A phenylalanine set in a strand, with glutamine and threonine as its neighbours, marks this site on a DUF4019 domain-containing protein from the Pseudomonas syringae group. The binder is a 125-residue nanobody, with positions numbered sequentially rather than by an antibody scheme. All structures and binding outcomes here are computer predictions, not measurements.

Target: MFTCAFNAVADEPYDGIPDALLSKLAVNDYEGAVDSIFSNMKDDQAAQFKAGFLSTAKEWGNYTYSELYRTEAIGSRLVRLTYIIGTDKRPMMLTMTLYKPTQRWDIRGFQFTTKLDEIMKQSVVND

Starting nanobody: QVQLQESGGGLVQAGGSLRLSCAASGRTISDYDVGWFRKAPGKEREFVAAIDGYNGIIYYADSVKGRFAFSRDNAKNTVYLQMNSLKPEDTAVYYCVASSWSSFFLSDPELYDYWGQGTQVTVSS

Folding the sequences together gives this model.
Amino acid sequence: MFTCAFNAVADEPYDGIPDALLSKLAVNDYEGAVDSIFSNMKDDQAAQFKAGFLSTAKEWGNYTYSELYRTEAIGSRLVRLTYIIGTDKRPMMLTMTLYKPTQRWDIRGFQFTTKLDEIMKQSVVND
Amino acid sequence: QVQLQESGGGLVQAGGSLRLSCAASGRTISDYDVGWFRKAPGKEREFVAAIDGYNGIIYYADSVKGRFAFSRDNAKNTVYLQMNSLKPEDTAVYYCVASSWSSFFLSDPELYDYWGQGTQVTVSS
């Protein structure tokens, strides 16, 4: 029996996609965070969306914490991760939808909100 | 939850102009990402324009940039799409759309929770 061992630098879940984003946010590198999302985007509006996000991020505050709030999986290849991410000024709830079509994960959806009412709606799962 | 009602569609000759309106009710529209999509027969729904509800920045599809102008009137809880220099390829049903969350994928119609009934725009050559 042959076993192939790899010296992986990091065996982060989902090919490190959530960690790449969160680690950039943790040092207030909002441009790096957005670049990690847009790396494979072919939409000609991507530059406009990036500029808008960076304008918004200037008023969000300085990062203080992040917590994985919810994981929603359908099988082993489709997942939605929901984070609460806080600054010294306000929270943000952020959702990533990730899909593994073959060997690697990619981002298929990304949403966020700083609206407290929308964030609080996430707590009503036990209606 | 928000309800969206479009108006202002119609028949216009190429080179002409129309102004679409989308009146919102139930919720304050400034709390939402709001936009316009269009659907022509035999084609997929196409992103036209949207406003980010958080920062107020307006985004356009390249096919309409410079010809269409999006605006928002918060006092009337209404958004508008001014369409100038219309071409036959602009013929479509135009939908007002809204989402309570922001996204980097504003051109994906599946990210919008609320859709109006649509208004027909027909541009004759």
């Amino acid at each position: 029996m042959f076993t192939c061992a790899f010296n992986a630098v990091a065996d982060e879940p989902y090919d490190g996609i959530p960690d790449a984003l969160l680690s950039k946010l943790a040092v207030n590198d909002y441009e790096g965070a957005v670049d990690s999302i847009f790396s494979n985007m072919k939409d000609d509006q991507a530059a406009q969306f990036k500029a808008g996000f960076l304008s918004t991020a200037k008023e969000w505050g300085n990062y203080t914490y992040s917590e994985l709030y919810r994981t929603e999986a359908i099988g082993s290849r489709l997942v939605r991760l929901t984070y609460i991410i806080g600054t010294d000024k306000r929270p943000m709830m952020l959702t990533m939808t990730l899909y593994k079509p073959t060997q690697r994960w990619d981002i298929r959806g990304f949403q966020f909100t700083t609206k407290l009412d929308e964030i609080m709606k996430q707590s009503v799962v036990n209606d | 939850q928000v309800q969206l009602q479009e108006s202002g569609g119609g028949l216009v000759q190429a080179g002409g102009s129309l102004r679409l309106s989308c009146a919102a009710s139930g919720r304050t529209i400034s709390d939402y990402d709001v936009g316009w999509f269009r659907k022509a027969p035999g084609k997929e729904r196409e992103f036209v324009a949207a406003i980010d509800g958080y920062n107020g920045i307006i985004y356009y599809a390249d096919s309409v940039k410079g010809r269409f102008a999006f605006s928002r009137d918060n006092a009337k809880n209404t958004v508008y799409l001014q369409m100038n220099s219309l071409k036959p390829e602009d013929t479509a049903v135009y939908y007002c759309v809204a989402s309570s969350w922001s996204s980097f994928f504003l051109s994906d119609p599946e990210l919008y929770d609320y859709w109006g009934q649509g208004t027909q725009v027909t541009v004759s050559s």

That phenylalanine is target Phe112. The nanobody's CDR3 runs along its strand, with Trp101 against target Met93 and Gln111 to Thr113, and Phe104 and Phe105 among hydrophobic side chains. CDR2 faces the target helix carrying Gln48 to Thr56, while CDR1 reaches target Lys115. Each trial mutates the incumbent, the best design so far.

## Trial 1

The model estimates that S102P/L106G diminishes binding. In CDR3, Ser102 forms a backbone hydrogen bond with target Phe112, and Leu106 rests on target Phe49. The variant has no reliable pose. Proline lacks an amide hydrogen and glycine a side chain, so either contact could suffer.

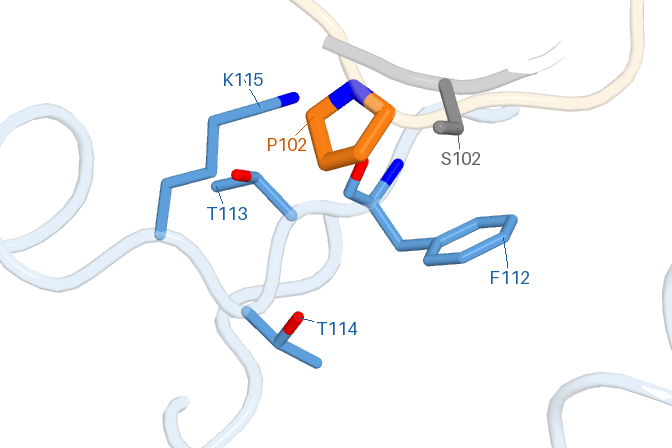
S102P laid onto the earlier pose near target Phe112 to Lys115, with the old side chain gray, the new one orange and target residues blue. The close-ups each come from a single predicted structure, whose polar contacts are dashed; only those that persist from model to model count as bonds in the text.

## Trial 2

With S102F/S103R, predicted binding drops. These CDR3 serines hydrogen-bond to the backbone of target Phe112 and Phe110, respectively. The model cannot place the variant with confidence. Arginine cannot mimic a short hydroxyl contact, and the two bulky replacements together may crowd the strand.

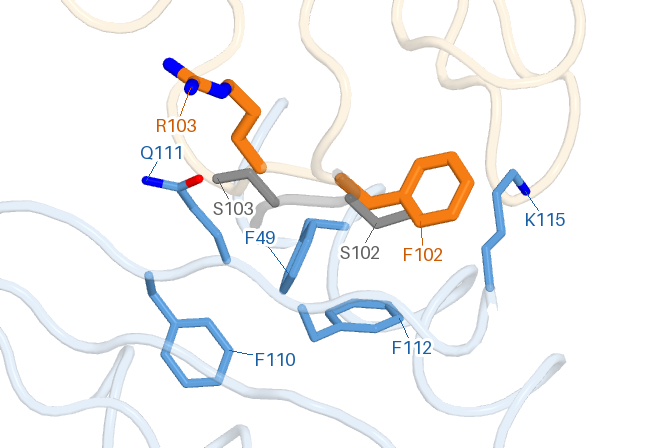
S102F/S103R near target Phe49, Phe110, Gln111, Phe112 and Lys115.

## Trial 3

Once S102L/F104D is in the sequence, expected affinity is lower. Binder Phe104 starts among target Val34, Ile37, Phe38, Phe53 and Phe110. Burying a carboxylate there is probably costly, but the variant's pose is uncertain, and the effect of leucine beside target Phe112 cannot be separated out.

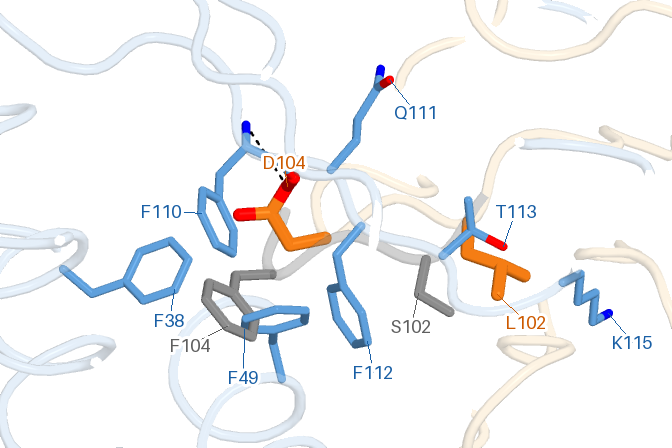
S102L/F104D near target Phe38, Phe49, Phe110, Phe112 and Lys115.

## Trial 4

Relative to the incumbent, W101I/S102V seems to disfavor complex formation in the model. Binder Trp101 spans target Met93, Gln111, Phe112, Thr113 and Gln122, a broad surface that isoleucine is unlikely to cover. Valine also adds a branched side chain facing target Phe112. No dependable pose emerges.

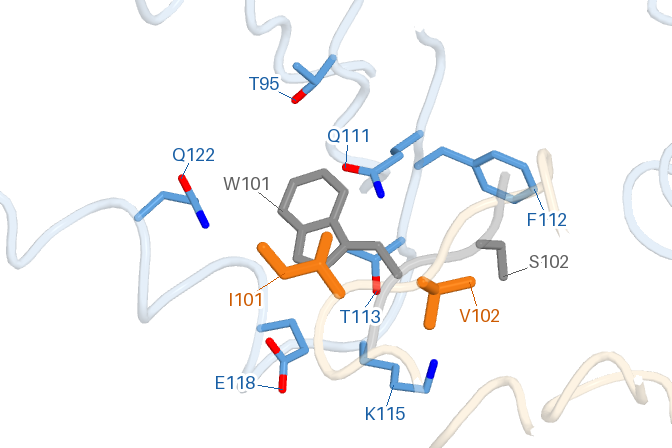
W101I/S102V laid onto the earlier pose near target Thr95, Gln111 to Thr113, Lys115 and Gln122.

## Trial 5

The W101L/S107D variant underperforms the incumbent in predicted binding. Leucine keeps the hydrophobic character of binder Trp101 but not its flat ring. Binder Ser107 only grazes target Asp43 and Gln45, where a new negative charge could be repelled. Both explanations remain tentative, since the complex is not confidently modelled.

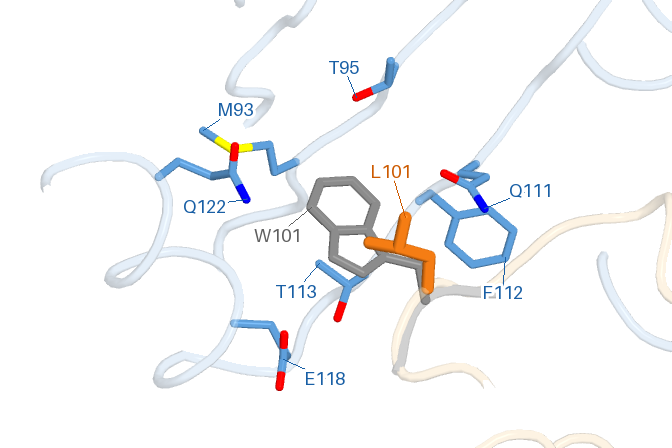
W101L laid onto the earlier pose near target Met93, Thr95, Gln111 to Thr113 and Gln122.

## Trial 6

The model estimates that S99G/F104L leaves binding about the same, so the incumbent stays. Binder Ser99 only brushes target Gln111, and glycine makes no lasting contact. Binder Leu104 loses target Ile37 but keeps Val34, Phe38, Phe53 and Phe110, adding a backbone hydrogen bond with Phe110. Binder Trp101 and Leu111 also gain packing, on target Leu94 and Gln111 respectively. In this setting, an aliphatic side chain appears to serve the hydrophobic patch adequately.

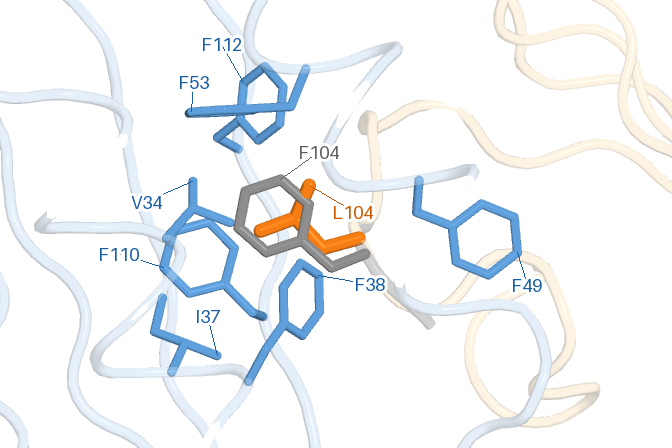
F104L near target Val34, Ile37, Phe38, Phe53 and Phe110.

## Trial 7

With Y59F/W101A, binding falls, according to the model. Tyr59 in CDR2 lies on target Gln48 and Phe49, and the mutation removes only its hydroxyl. Alanine removes the whole Trp101 ring from the target strands. That looks like the greater loss, although the lack of a trustworthy pose leaves the question open.

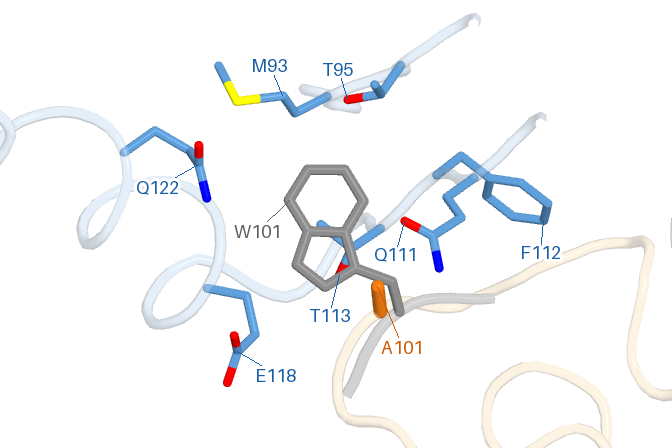
W101A laid onto the earlier pose near target Met93, Thr95, Gln111 to Thr113 and Gln122.

## Trial 8

Once D52N/I57F is in the sequence, predicted affinity is much higher, and this variant becomes the incumbent. In CDR2, Ile57 scarcely reaches target Gly52, whereas Phe57 packs against it. Glycine leaves a helix surface open, which plausibly suits a flat ring. Binder position 52 has no steady target contact as either aspartate or asparagine, so any benefit from removing its charge would be indirect. Binder Leu111 also settles on target Gln111. Neither mutation is tested alone.

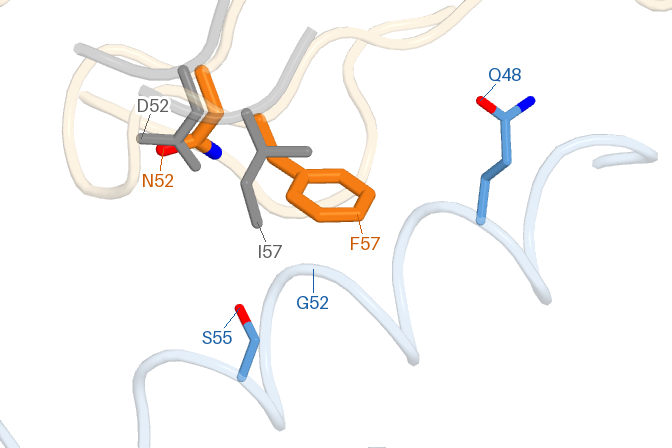
D52N/I57F near target Gln48, Gly52 and Ser55.

## Trial 9

Relative to the incumbent, Y54F/S102H seems to strongly favor complex formation in the model, and both mutations are carried forward. In the incumbent, Tyr54 of CDR2 touches target Phe112. Phe54 keeps that contact and extends to target Thr56, Glu59, Trp60 and Thr114, perhaps because a ring without a hydroxyl is easier to bury.

Binder His102 retains the serine's backbone bond and packing with target Phe112 and adds a hydrogen bond to target Lys115. Position 102 can therefore hold a larger residue, possibly because this one has a polar partner. Elsewhere, binder Asn55 gains a hydrogen bond to target Thr56, and binder Arg27 no longer sits near the like charge of target Lys121. The credit belongs to the pair.

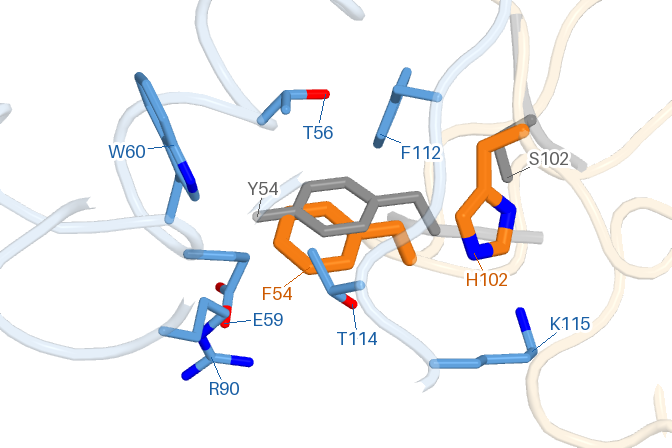
Y54F/S102H near target Thr56, Glu59, Trp60, Phe112, Thr114 and Lys115.

## Trial 10

The V34T/L111F variant underperforms the incumbent in modelled binding. Position 34 in CDR1 stays clear of the target, and position 111 in CDR3 packs on target Gln111 as either residue. Binder Asn55 gains packing on target Gly52, while framework Tyr60 loses its backbone hydrogen bond to target Gln48. These small shifts do not clearly explain the result.

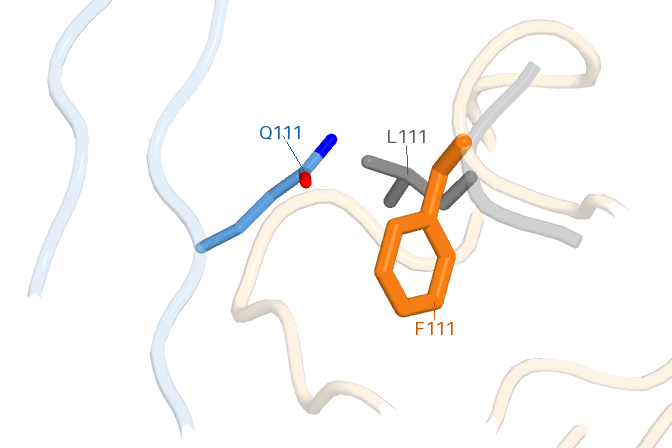
L111F beside target Gln111.

## Trial 11

The model estimates that N55Q/H102E greatly diminishes binding. Binder Asn55 hydrogen-bonds to target Thr56 and the backbone of Gly52, an arrangement that the longer glutamine may overshoot. Glutamate might seem a natural replacement for binder His102 beside target Lys115, but it would also put a charge against Phe112. No credible pose is available to test either idea.

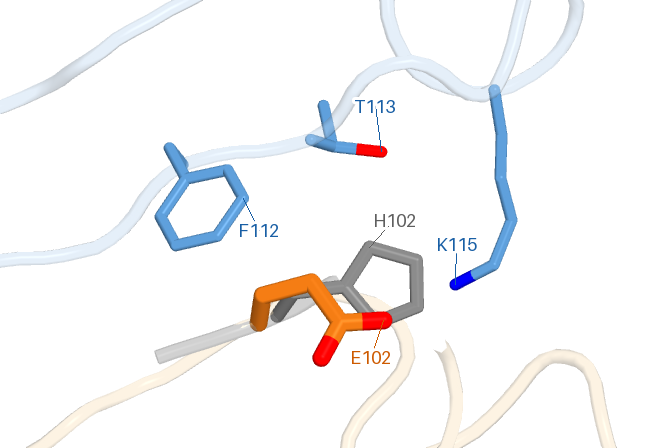
H102E near target Phe112, Thr113 and Lys115.

## Trial 12

With Y59F/F104I, predicted binding drops sharply. Binder Phe104 now lies against target Phe53, Thr56, Phe110 and Phe112. Isoleucine keeps only Phe110, gaining a backbone bond there and turning toward target Phe38 and Phe49. Binder Phe59 keeps target Gln48 but trades Phe49 for Gln45. Binder Phe54 also loses target Glu59 and Thr114, and binder Asn55 loses its bond to Thr56, suggesting that CDR2 is unseated from the helix.

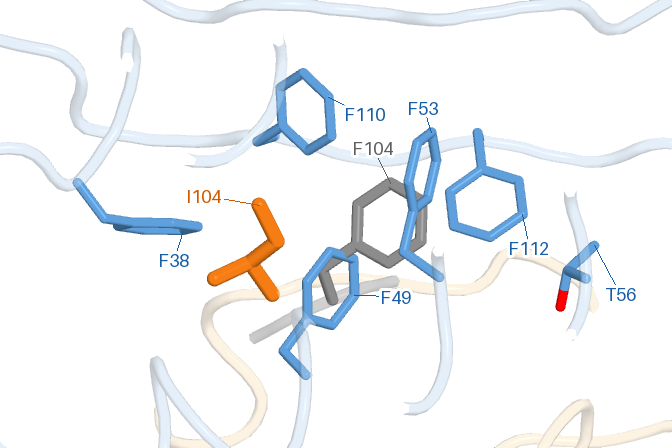
F104I near target Phe38, Phe49, Phe53, Thr56, Phe110 and Phe112.

## Trial 13

Once N52E/L106S is in the sequence, expected affinity is far lower. Both positions are marginal: binder Asn52 skims target Phe112, Glu52 skims target Phe49 instead, and Ser106 gives up leucine's slight contact with Phe49. CDR3 gains hydrogen bonds to target Gln111 and Thr113, but binder Phe54 leaves target Glu59, Trp60 and Thr114. A negative charge near these aromatic residues may be unfavorable, consistent with the earlier gain when binder Asp52 is replaced, though neither trial isolates it.

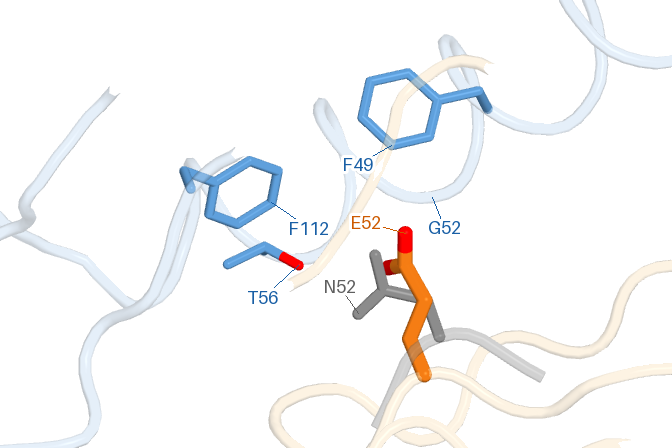
N52E near target Phe49, Gly52, Thr56 and Phe112.

## Trial 14

Relative to the incumbent, Y32R/S103D is predicted to strongly disfavor complex formation. Position 32 in CDR1 makes no stable target contact before or after. Binder Asp103 exchanges the serine's bond to the target Phe110 backbone for hydrogen bonding and packing with target Gln111. Binder Leu111 loses Gln111, and binder Trp101 loses a hydrogen bond to target Glu118. The new bond apparently does not make up for these losses.

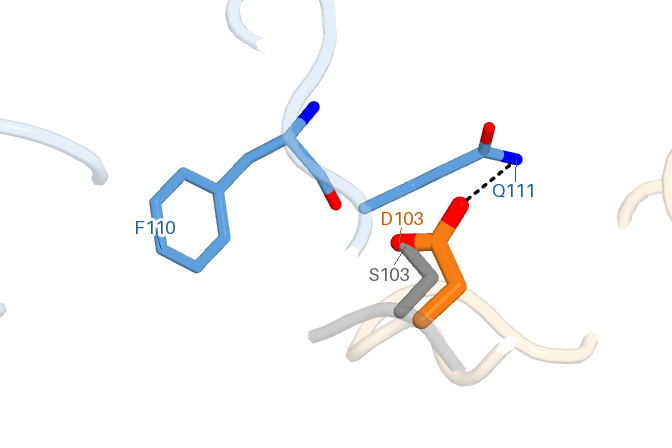
S103D beside target Phe110 and Gln111.

## Trial 15

The D31E/F104L variant falls far short of the incumbent in predicted binding. In CDR1, Glu31 keeps the backbone bond to target Lys115 but loses the aspartate's packing. Binder Leu104 leaves target Phe53, Thr56 and Phe112 for Phe38, Met41, Ala46 and Phe49, with backbone bonds to Gln45 and Phe110.

The pose shifts, moving binder Phe54 from target Thr56, Glu59 and Trp60 to Phe49, Gly52 and Phe53. Since F104L is tolerated in trial 6, either the revised interface depends more on this ring or D31E contributes to the loss.

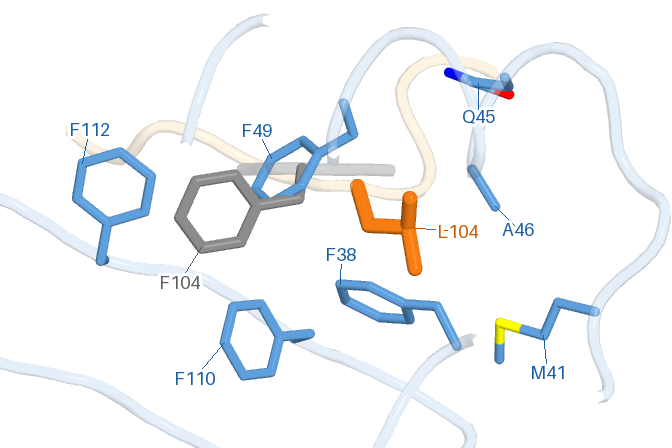
F104L near target Phe38, Met41, Gln45, Ala46, Phe49 and Phe110.

## Trial 16

The model estimates that Y32N/S103A weakens binding substantially. Binder Asn32 gains a hydrogen bond to target Lys115, but neighbouring Asp31 loses its packing there. Binder Ala103 cannot make the serine's side-chain bond and has only glancing contact with target Phe110 and Gln111. Binder Phe54 loses target Trp60, and binder Trp101 its bond to Glu118. Small size alone seems insufficient at position 103, and the hydroxyl probably matters.

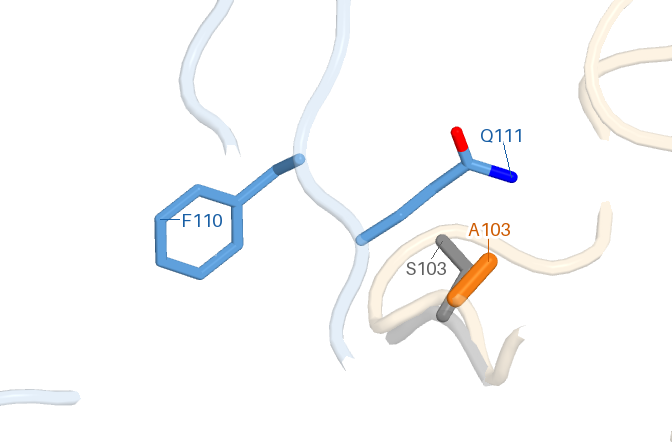
S103A beside target Phe110 and Gln111.

## Trial 17

With Y59V/L111N, binding drops steeply, per the model. Binder Val59 touches target Gln45 and Gln48 but loses the tyrosine's contact with Phe49. Binder Asn111 keeps the leucine's packing on target Gln111 and adds hydrogen bonds to it. However, binder Phe54 loses target Thr56 and Glu59, and binder Asp31 stops packing on Lys115. Once more, added polar contacts seem not to offset disturbed packing.

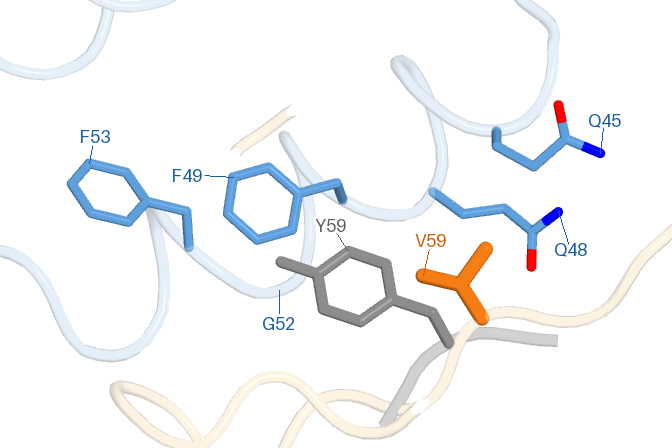
Y59V near target Gln45, Gln48, Phe49, Gly52 and Phe53.

## Final design

The best design is the trial 9 variant, carrying D52N/Y54F/I57F/S102H. Its predicted binding is far better than that of the starting nanobody, and its interface is modelled with moderate confidence.

Final nanobody: QVQLQESGGGLVQAGGSLRLSCAASGRTISDYDVGWFRKAPGKEREFVAAINGFNGFIYYADSVKGRFAFSRDNAKNTVYLQMNSLKPEDTAVYYCVASSWHSFFLSDPELYDYWGQGTQVTVSS

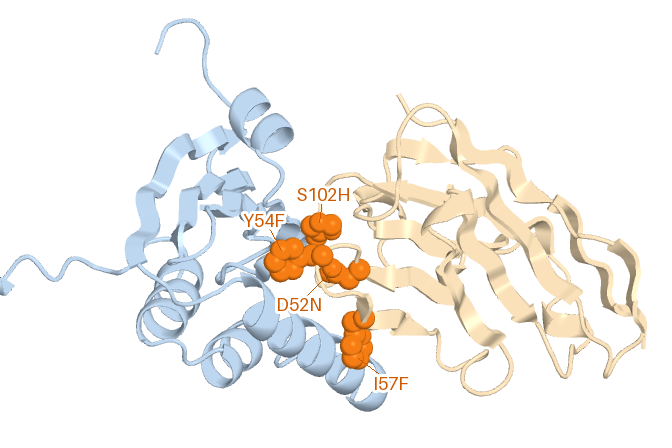
The whole final complex, with the target pale blue, the binder pale orange and the side chains that differ from the start as orange spheres.

## What the predictions favor

Because all mutations come in pairs, preferences at single positions are inferences. Along the target strand from Phe110 to Thr113, the predictions favor a broad tryptophan at binder position 101, histidine at 102 linking target Phe112 and Lys115, and serine at 103 bonding to the Phe110 backbone. Phenylalanines at 104 and 105 cover the adjoining hydrophobic patch, with leucine tolerated at 104 only in the starting background. Binder Asp31 and Ser100 hold target Lys115, and binder Leu111 rests on target Gln111.

On the target helix, the predictions favor aromatic binder residues: Phe54 against Thr56, Glu59 and Trp60, Phe57 over Ala51 and Gly52, and Tyr59 on Gln48 and Phe49. Short, neutral asparagines are preferred at binder positions 52 and 55.

The changes to avoid are shrinking binder position 101, placing a charge at 52 or at 102 to 104, and gaining hydrogen bonds at the expense of the packing around binder Phe54.